Side-chain substitutions in a minibinder against a 4'-phosphopantetheinyl transferase

The target is a 4'-phosphopantetheinyl transferase family protein from Cupriavidus pauculus: MPLALRTGSVMAFAAMAPPVSRWMSAEELGRLSAMRSHQRAEQFAAGRWLARRLLAMTFGGEASEWALSAAEDAPPLAMHTGGAVGMPVFVSIAHAADHLACAVSDAPVGIDIEPLQPRRHLDTLIEATTTDAERAALPDLMADSDAQARMVAFFELWTLKEAWIKCHGGNLFQTMMAHVVEALPSPLDTANGVTWRRKDVVMALTASVPVDALALPDPKGWRLHAREAAD

The starting binder has 81 residues: MSDPEKKVELQVAVFVAILEKYGFDEDLREKLKEVLDEFSGIDGFGAKIKITEDDVEIDPDPKQPELIKKFFTAISDKVLN

In silico complex, binder last:
Amino acid sequence: MPLALRTGSVMAFAAMAPPVSRWMSAEELGRLSAMRSHQRAEQFAAGRWLARRLLAMTFGGEASEWALSAAEDAPPLAMHTGGAVGMPVFVSIAHAADHLACAVSDAPVGIDIEPLQPRRHLDTLIEATTTDAERAALPDLMADSDAQARMVAFFELWTLKEAWIKCHGGNLFQTMMAHVVEALPSPLDTANGVTWRRKDVVMALTASVPVDALALPDPKGWRLHAREAAD
Amino acid sequence: MSDPEKKVELQVAVFVAILEKYGFDEDLREKLKEVLDEFSGIDGFGAKIKITEDDVEIDPDPKQPELIKKFFTAISDKVLN
């Protein structure tokens, strides 16, 4: 069951990567050359190298033999140029500041990272983006809850739903506003999503394969499902 | 009966949160202008949107929650897809 995940530092992976001309696809080099931000370029290169390392460890071949797509409007897909796999492999990459994460699988997968920081209009965001069942299952979302706990609960749901969109597609605004997906706590062995904390961020992964074999620090399991459209 | 002003308030909060994650740059500003141009010909469209180097300010017409929803959906398609 090939689902693999690795986290790390943007700075560390950028420093260990070979010169990009040795391993980036033409599409990736084109996208990189258009970036004006040093920080965005470093994040992009670090993530794309991490993805190749993880692909090689999981599916075989050398890291430099993996070609990744770089369309701005689609998640990356990976192909081994020597034919180690006969079909594209799914890749999801996320970063926030120096935090970096990547997941790879032979089935759809999504990963996301969000900083834990105070958010203006948190009450409005909770009202707009959560379902009655989510609020019933997550007492920390209640208005009388501790402010820090409430913020964490919100970002866990938000980050999960972004990861779900990376995995299943969809419009982020519509997904949030129309409650297209609902996420409820679940034991890990029946979960299709997982969240965990690292320093000042929340990380979330959703997958179409079991997630309970992943070695994560103090993970929370979730069951996500698409809701039928309500009018 | 739902409150049109409340619907617009919810939409703006979510839309701003999405844009804050994306980041404000010239590419975002051009995409916003493209969608605004498409909507400018619609009778009664009244959202006032001011774009600066570091922020976007949105002053939507609270009487138009369904039209504002369509506008934010269209921008989200251009920015995130």

The site has a hydrophobic center, including target Leu125, Trp158, Leu172, Phe173 and Met177. Beside it lie the target's acidic cluster of Asp112, Glu114 and Glu162, and its basic Arg40 and Arg119. Binder helix 1 runs across the center, while helix 3 meets target residues 171 to 174. All structures and changes in binding described here are computational predictions, not experimental observations.

The first variant carries Thr73→Ile in binder helix 3, where threonine touches target Gln174 and makes a backbone hydrogen bond to Asn171. It ranks better than the start and becomes the best design so far. Isoleucine keeps both contacts and also reaches target Phe173, probably burying more nonpolar surface, although binder Leu80 loses its contact with target Leu172.

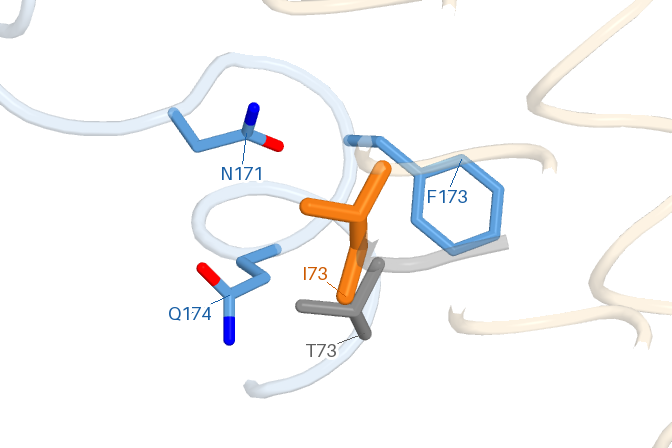
Thr73→Ile, with the old side chain in gray, the new one in orange, and target Asn171, Phe173 and Gln174 in blue. These views use one predicted model apiece and draw its polar contacts as dashes; the text goes by what most predictions agree on, which may be fewer bonds.

Each further variant is built on, and compared with, the best design so far. Ala17→Leu replaces a helix 1 alanine facing target Leu125 and Trp158, and comes with Leu80→Thr, at a loop residue that only grazes target Glu72 and Gly170. The calculation favors the pair, and both are kept. Leu17 adds target Arg119, Phe154 and Phe155 to its contacts, Thr80 meets target Leu172, and binder Asn81 reaches target Glu72. Leucine plausibly fills space that alanine leaves empty, though either substitution could contribute.

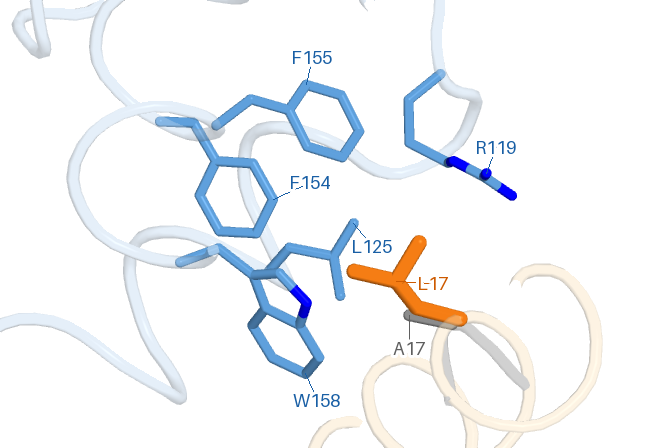
Ala17→Leu among target Arg119, Leu125, Phe154, Phe155 and Trp158.

Lys21→Arg alters the helix 1 residue that forms salt bridges with the target's acidic cluster. The variant is expected to be a weaker binder, so lysine stays. Arginine hydrogen bonds to the backbone of target His95 and Ile113 but retains a salt bridge only to Glu114, and binder Tyr22 and Asp27 lose packing against target Arg40. The compact ammonium group of lysine seems to fit the cluster better than a broad guanidinium.

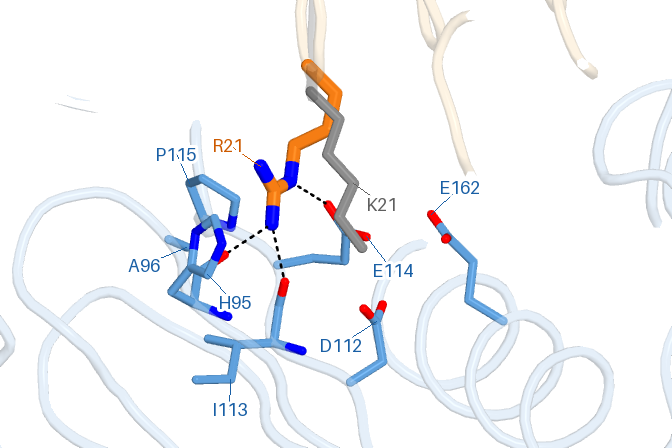
Lys21→Arg near target His95, Asp112, Ile113, Glu114 and Glu162.

The next variant combines Val14→Thr, Lys21→Tyr, Asp25→Gln and Ile73→Leu. Val14 in helix 1 sits against target Trp158, Phe173 and Met177, Lys21 engages the acidic cluster, loop residue Asp25 pairs with target Arg40, and Ile73 touches target Phe173 and Gln174. The combination ranks far worse and is dropped. No reliable bound structure emerges, but removing charge pairs while placing a hydroxyl in the hydrophobic center is likely to be costly.

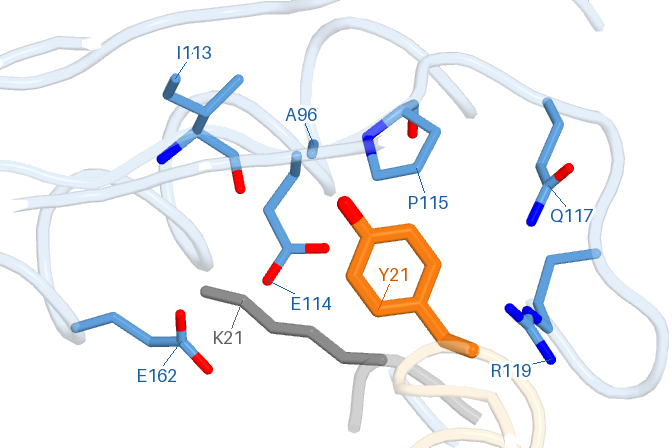
Lys21→Tyr, overlaid on the earlier design's pose, near target Glu114, Arg119 and Glu162.

Tyr22→Asp replaces a helix 1 residue that lies against target Arg40 and makes a backbone hydrogen bond to it. The calculation disfavors this change, and tyrosine is retained. Despite its complementary charge, aspartate hardly reaches the arginine, which suggests that the ring's broad surface is more useful here.

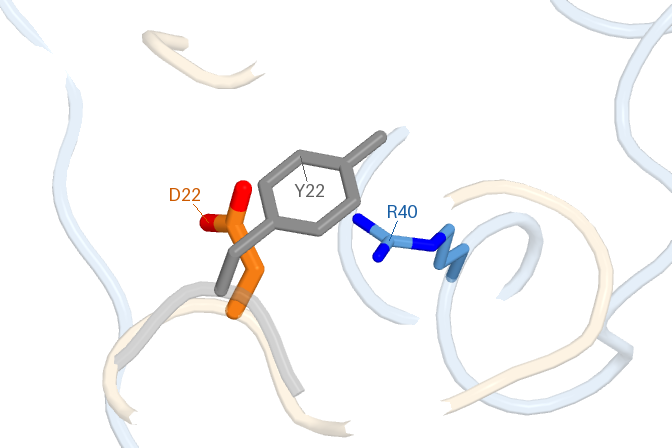
Tyr22→Asp beside target Arg40.

Lys6→Ala, Tyr22→Pro, Phe72→Lys and Asp77→Asn come together. The original residues, in helices 1 and 3, contact target Glu127, Arg40, Phe173 and Asn171, respectively. This variant is expected to be a much weaker binder and is discarded. Its placement on the target is uncertain, but proline may distort helix 1, and lysine is a poor substitute for an aromatic ring in nonpolar packing.

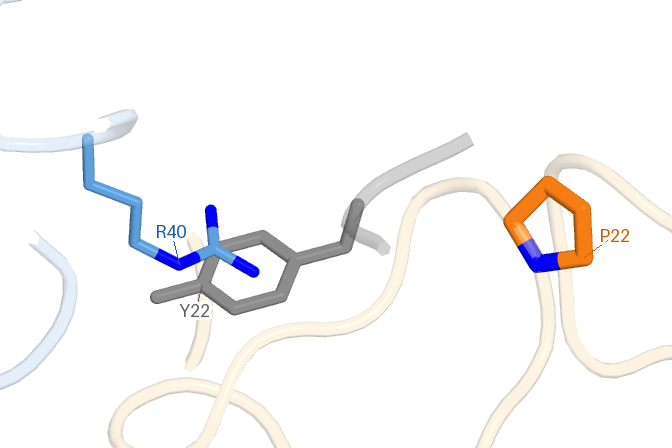
Tyr22→Pro, overlaid on the earlier design's pose, beside target Arg40.

Another variant pairs Lys21→His, at the acidic cluster, with Phe72→Val, against target Phe173. It ranks worse and is not kept. Histidine hydrogen bonds to target Glu114 but forms no salt bridges, presumably because it is shorter and mostly uncharged. Val72 still touches target Phe173 while binder Phe15 no longer does, so altered packing may share the blame.

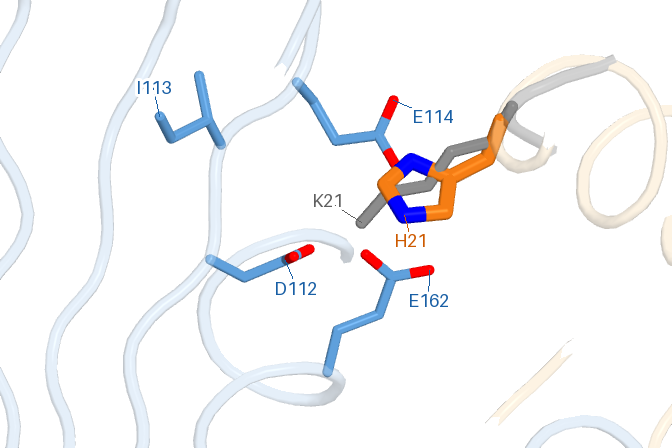
Lys21→His near target Asp112, Ile113, Glu114 and Glu162.

Ile51→Val changes a strand residue with no lasting target contact, and the accompanying Thr80→Leu restores the starting residue beside target Leu172. The pair is disfavored and set aside. Leu80 touches the same target leucine and Val51 remains off the interface, so the contacts do not explain the result.

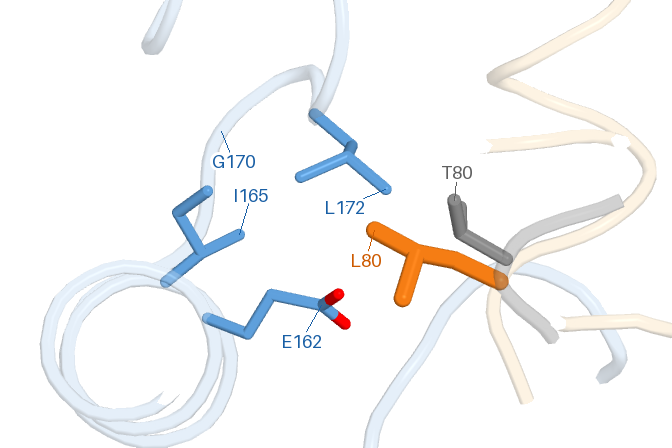
Thr80→Leu near target Glu162, Ile165, Gly170 and Leu172.

Val14→Lys, in the hydrophobic center, is tried with Lys31→Arg, at a helix 2 residue that forms a salt bridge with target Glu72. The calculation strongly disfavors the variant, and neither change is kept. There is no dependable model of the complex, but burying a charge at position 14 seems a likelier cause than exchanging basic residues at 31.

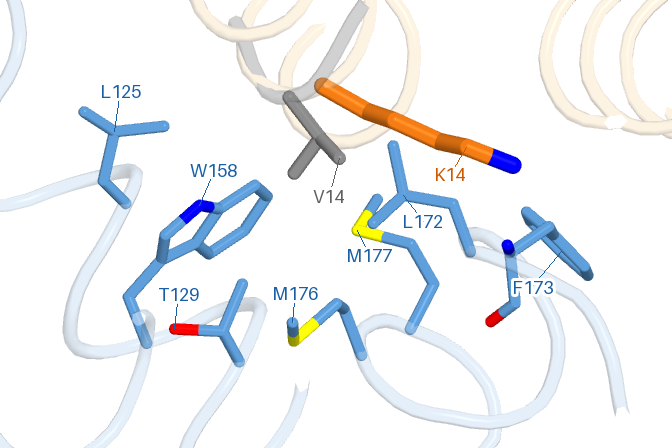
Val14→Lys among target Leu125, Trp158, Phe173 and Met177.

Glu26→Gln neutralizes a helix 2 residue resting against target Arg36. A weaker binder is expected, so glutamate stays. Glutamine preserves the contact, while binder Asp25 gains a hydrogen bond to target Ser37 and binder Gln11 loses touch with target Met177. A negative charge near the arginine may help even without a direct salt bridge.

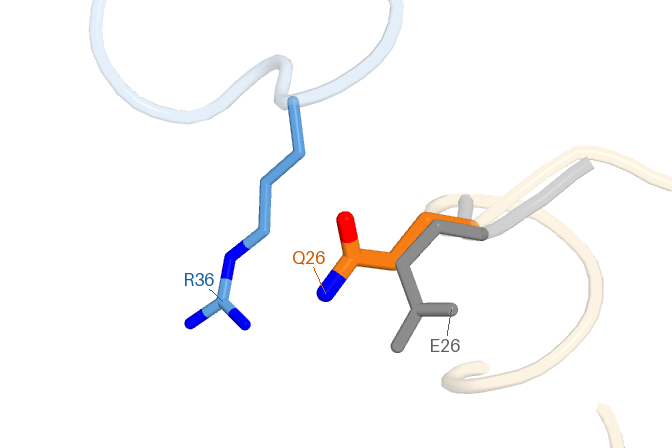
Glu26→Gln beside target Arg36.

The next set is Asp3→Glu, Gln11→Met, Phe15→Leu and Asp55→Gly. In helix 1, Gln11 touches target Phe173 and Met177, and Phe15 touches the same phenylalanine; binder Asp3 and Asp55 make no persistent contact. The variant ranks better and becomes the best design so far. Met11 and Leu15 keep their predecessors' partners, and binder Asn81 loses target Glu72. Methionine may suit this nonpolar surface better than an amide does, but no single substitution can be credited.

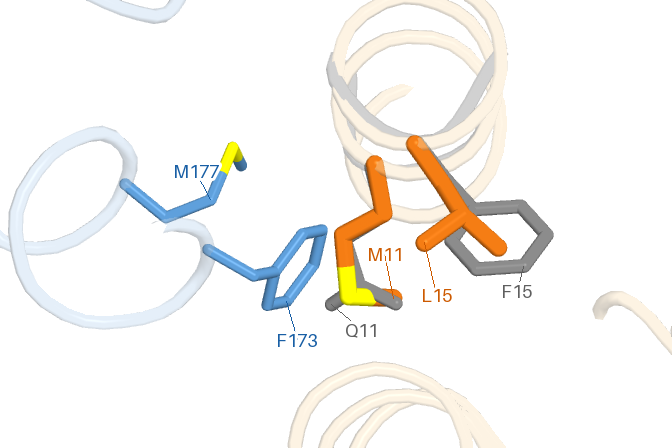
Gln11→Met and Phe15→Leu beside target Phe173 and Met177.

Val14→Leu and Ile18→Ala in helix 1 are combined with Asp27→Ala and Lys31→Glu in helix 2. Ile18 adjoins Val14 in the center, against target Trp158, Leu172 and Phe173. Asp27 pairs with target Arg40 and hydrogen bonds to the backbone of target Arg36 and Ser37, while Lys31 pairs with target Glu72. Ranking far worse, the variant is abandoned. It cannot be placed reliably, perhaps because it reshapes the central packing and removes polar anchors at once.

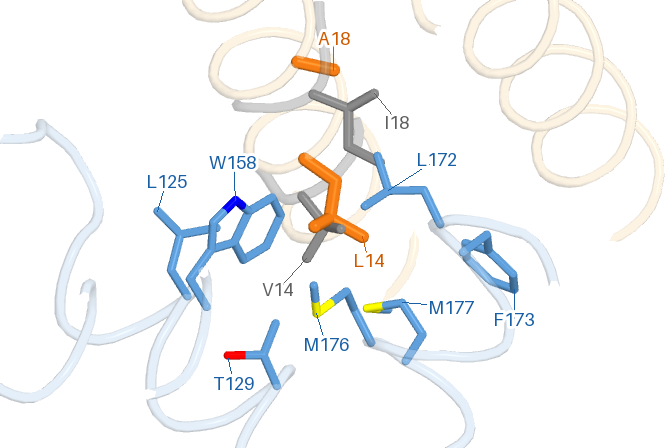
Val14→Leu and Ile18→Ala near target Trp158, Leu172, Phe173 and Met177.

Leu10→Ile, at a helix 1 residue touching target Thr124, Glu127 and Ala128, comes with Ile18→Trp in the center and with Tyr22→Phe and Asp27→Leu, both beside target Arg40. The result is expected to bind much more weakly and is not kept. Trp18 hydrogen bonds to target Glu162, but binder positions 11, 14 and 18 all lose target Phe173, as though the large ring wedges the surfaces apart. Ile10 trades target Glu127 for Met177, Phe22 only brushes target Arg40, and Leu27 has no stable partner, so several losses may add up.

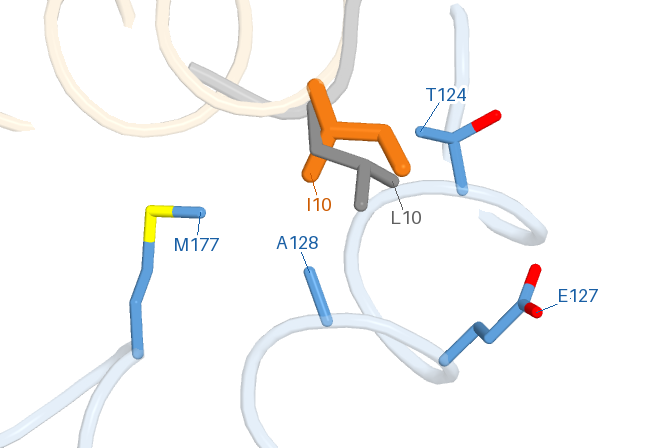
Leu10→Ile near target Thr124, Glu127, Ala128 and Met177.

Thr80→Ser removes a methyl group from the loop residue touching target Leu172. The ranking is essentially unchanged, and threonine stays. Serine makes only a glancing contact, implying that this bit of packing contributes little.

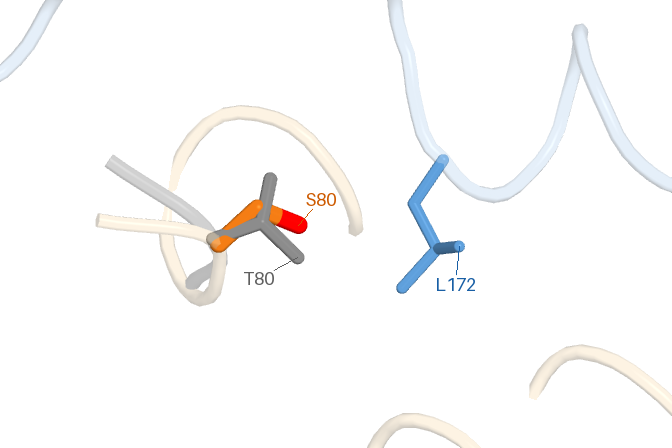
Thr80→Ser beside target Leu172.

Leu10→Gln, Leu17→Glu, Ile18→Glu and Tyr22→Leu all lie along helix 1, where the old residues run from target Ala128 across Trp158 to Arg40. This variant is strongly disfavored and is dropped. Glu17 gains a salt bridge to target Arg119 but lies near target Glu114, and Glu18 approaches target Glu162. Charge repulsion and the burial of carboxylates probably outweigh the new pairing. Gln10 and Leu22 also lose some packing.

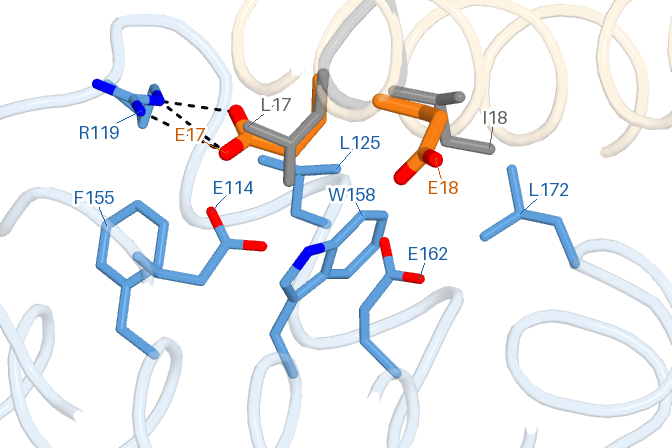
Leu17→Glu and Ile18→Glu near target Glu114, Arg119, Trp158 and Glu162.

Lys69→Glu reverses the charge of a helix 3 residue that just skims target Phe173. The calculation has no clear preference, so lysine remains. Glutamate is equally peripheral, which probably explains the tolerance, and the renewed contact of binder Asn81 with target Glu72 brings no evident benefit.

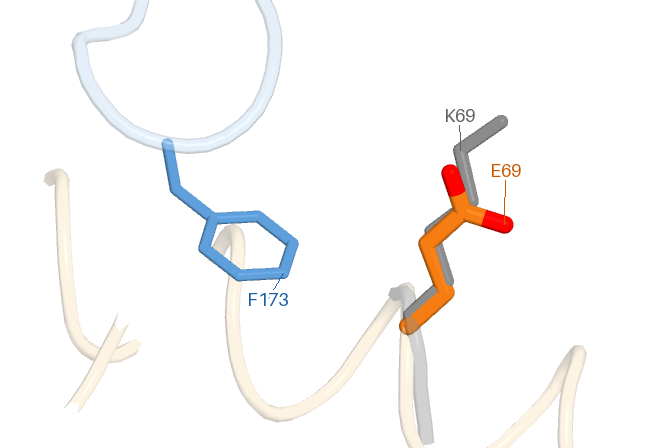
Lys69→Glu beside target Phe173.

Glu9→Ser, Ala13→Glu and Leu15→Ile in helix 1 are joined by Asp77→Asn in helix 3. Glu9 scarcely meets target Thr124, Ala13 sits against target Thr124 and Leu125, Leu15 touches target Phe173, and Asp77 hydrogen bonds to target Asn171. The variant ranks far worse and is discarded. Glu13 adds a contact with target His121, but Ile15 and Asn77 disengage, and binder Met11 and Val14 lose target Phe173. One possibility is that the larger residue at 13 shifts helix 1, though the other changes may also contribute.

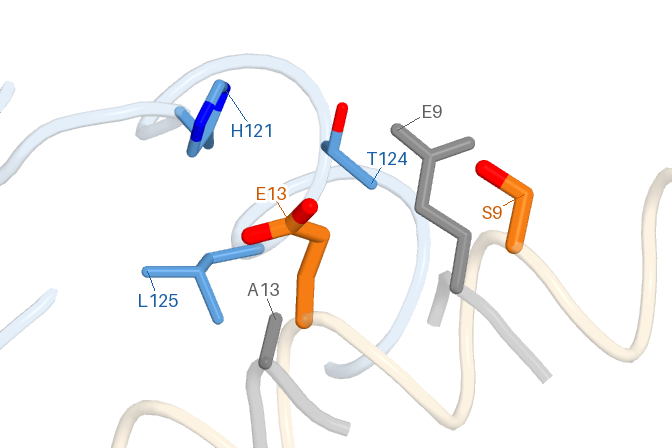
Ala13→Glu and Glu9→Ser near target His121, Thr124 and Leu125.

The best design overall carries Asp3→Glu, Gln11→Met, Phe15→Leu, Ala17→Leu, Asp55→Gly, Thr73→Ile and Leu80→Thr. It ranks far better than the start, and its interface is predicted with confidence.

Its sequence is: MSEPEKKVELMVAVLVLILEKYGFDEDLREKLKEVLDEFSGIDGFGAKIKITEDGVEIDPDPKQPELIKKFFIAISDKVTN

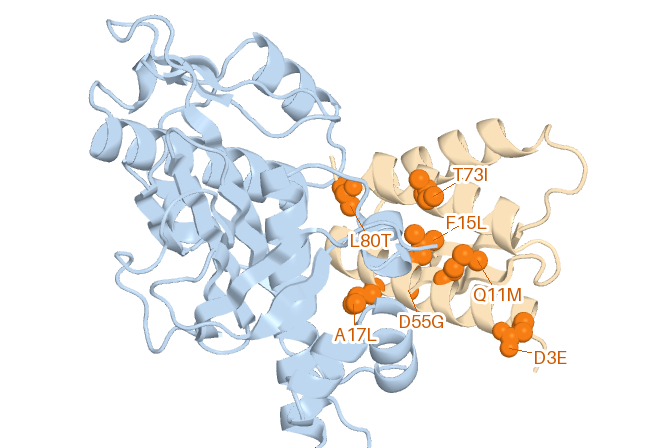
The whole final complex, with the target in pale blue, the binder in pale orange, and side chains that differ from the start as orange spheres.

Against this target, the predictions favor a nonpolar face on binder helix 1, made of Leu10, Met11, Ala13, Val14, Leu15, Leu17 and Ile18, with Phe72 and Ile73 of helix 3 helping to enclose target Phe173. Around that core they favor lysine at 21 for the acidic cluster, tyrosine at 22 against target Arg40, and acidic residues at 25 to 27 near target Arg36 and Arg40. Single substitutions support the choices at 21, 22, 26 and 73, whereas the others rest on contacts and combined changes. Position 69 tolerates either charge, and 80 accepts threonine or serine. The calculations argue against replacing Lys21 and, less directly, against charged residues at 13, 14, 17 or 18, large changes of size at 18, and proline within helix 1.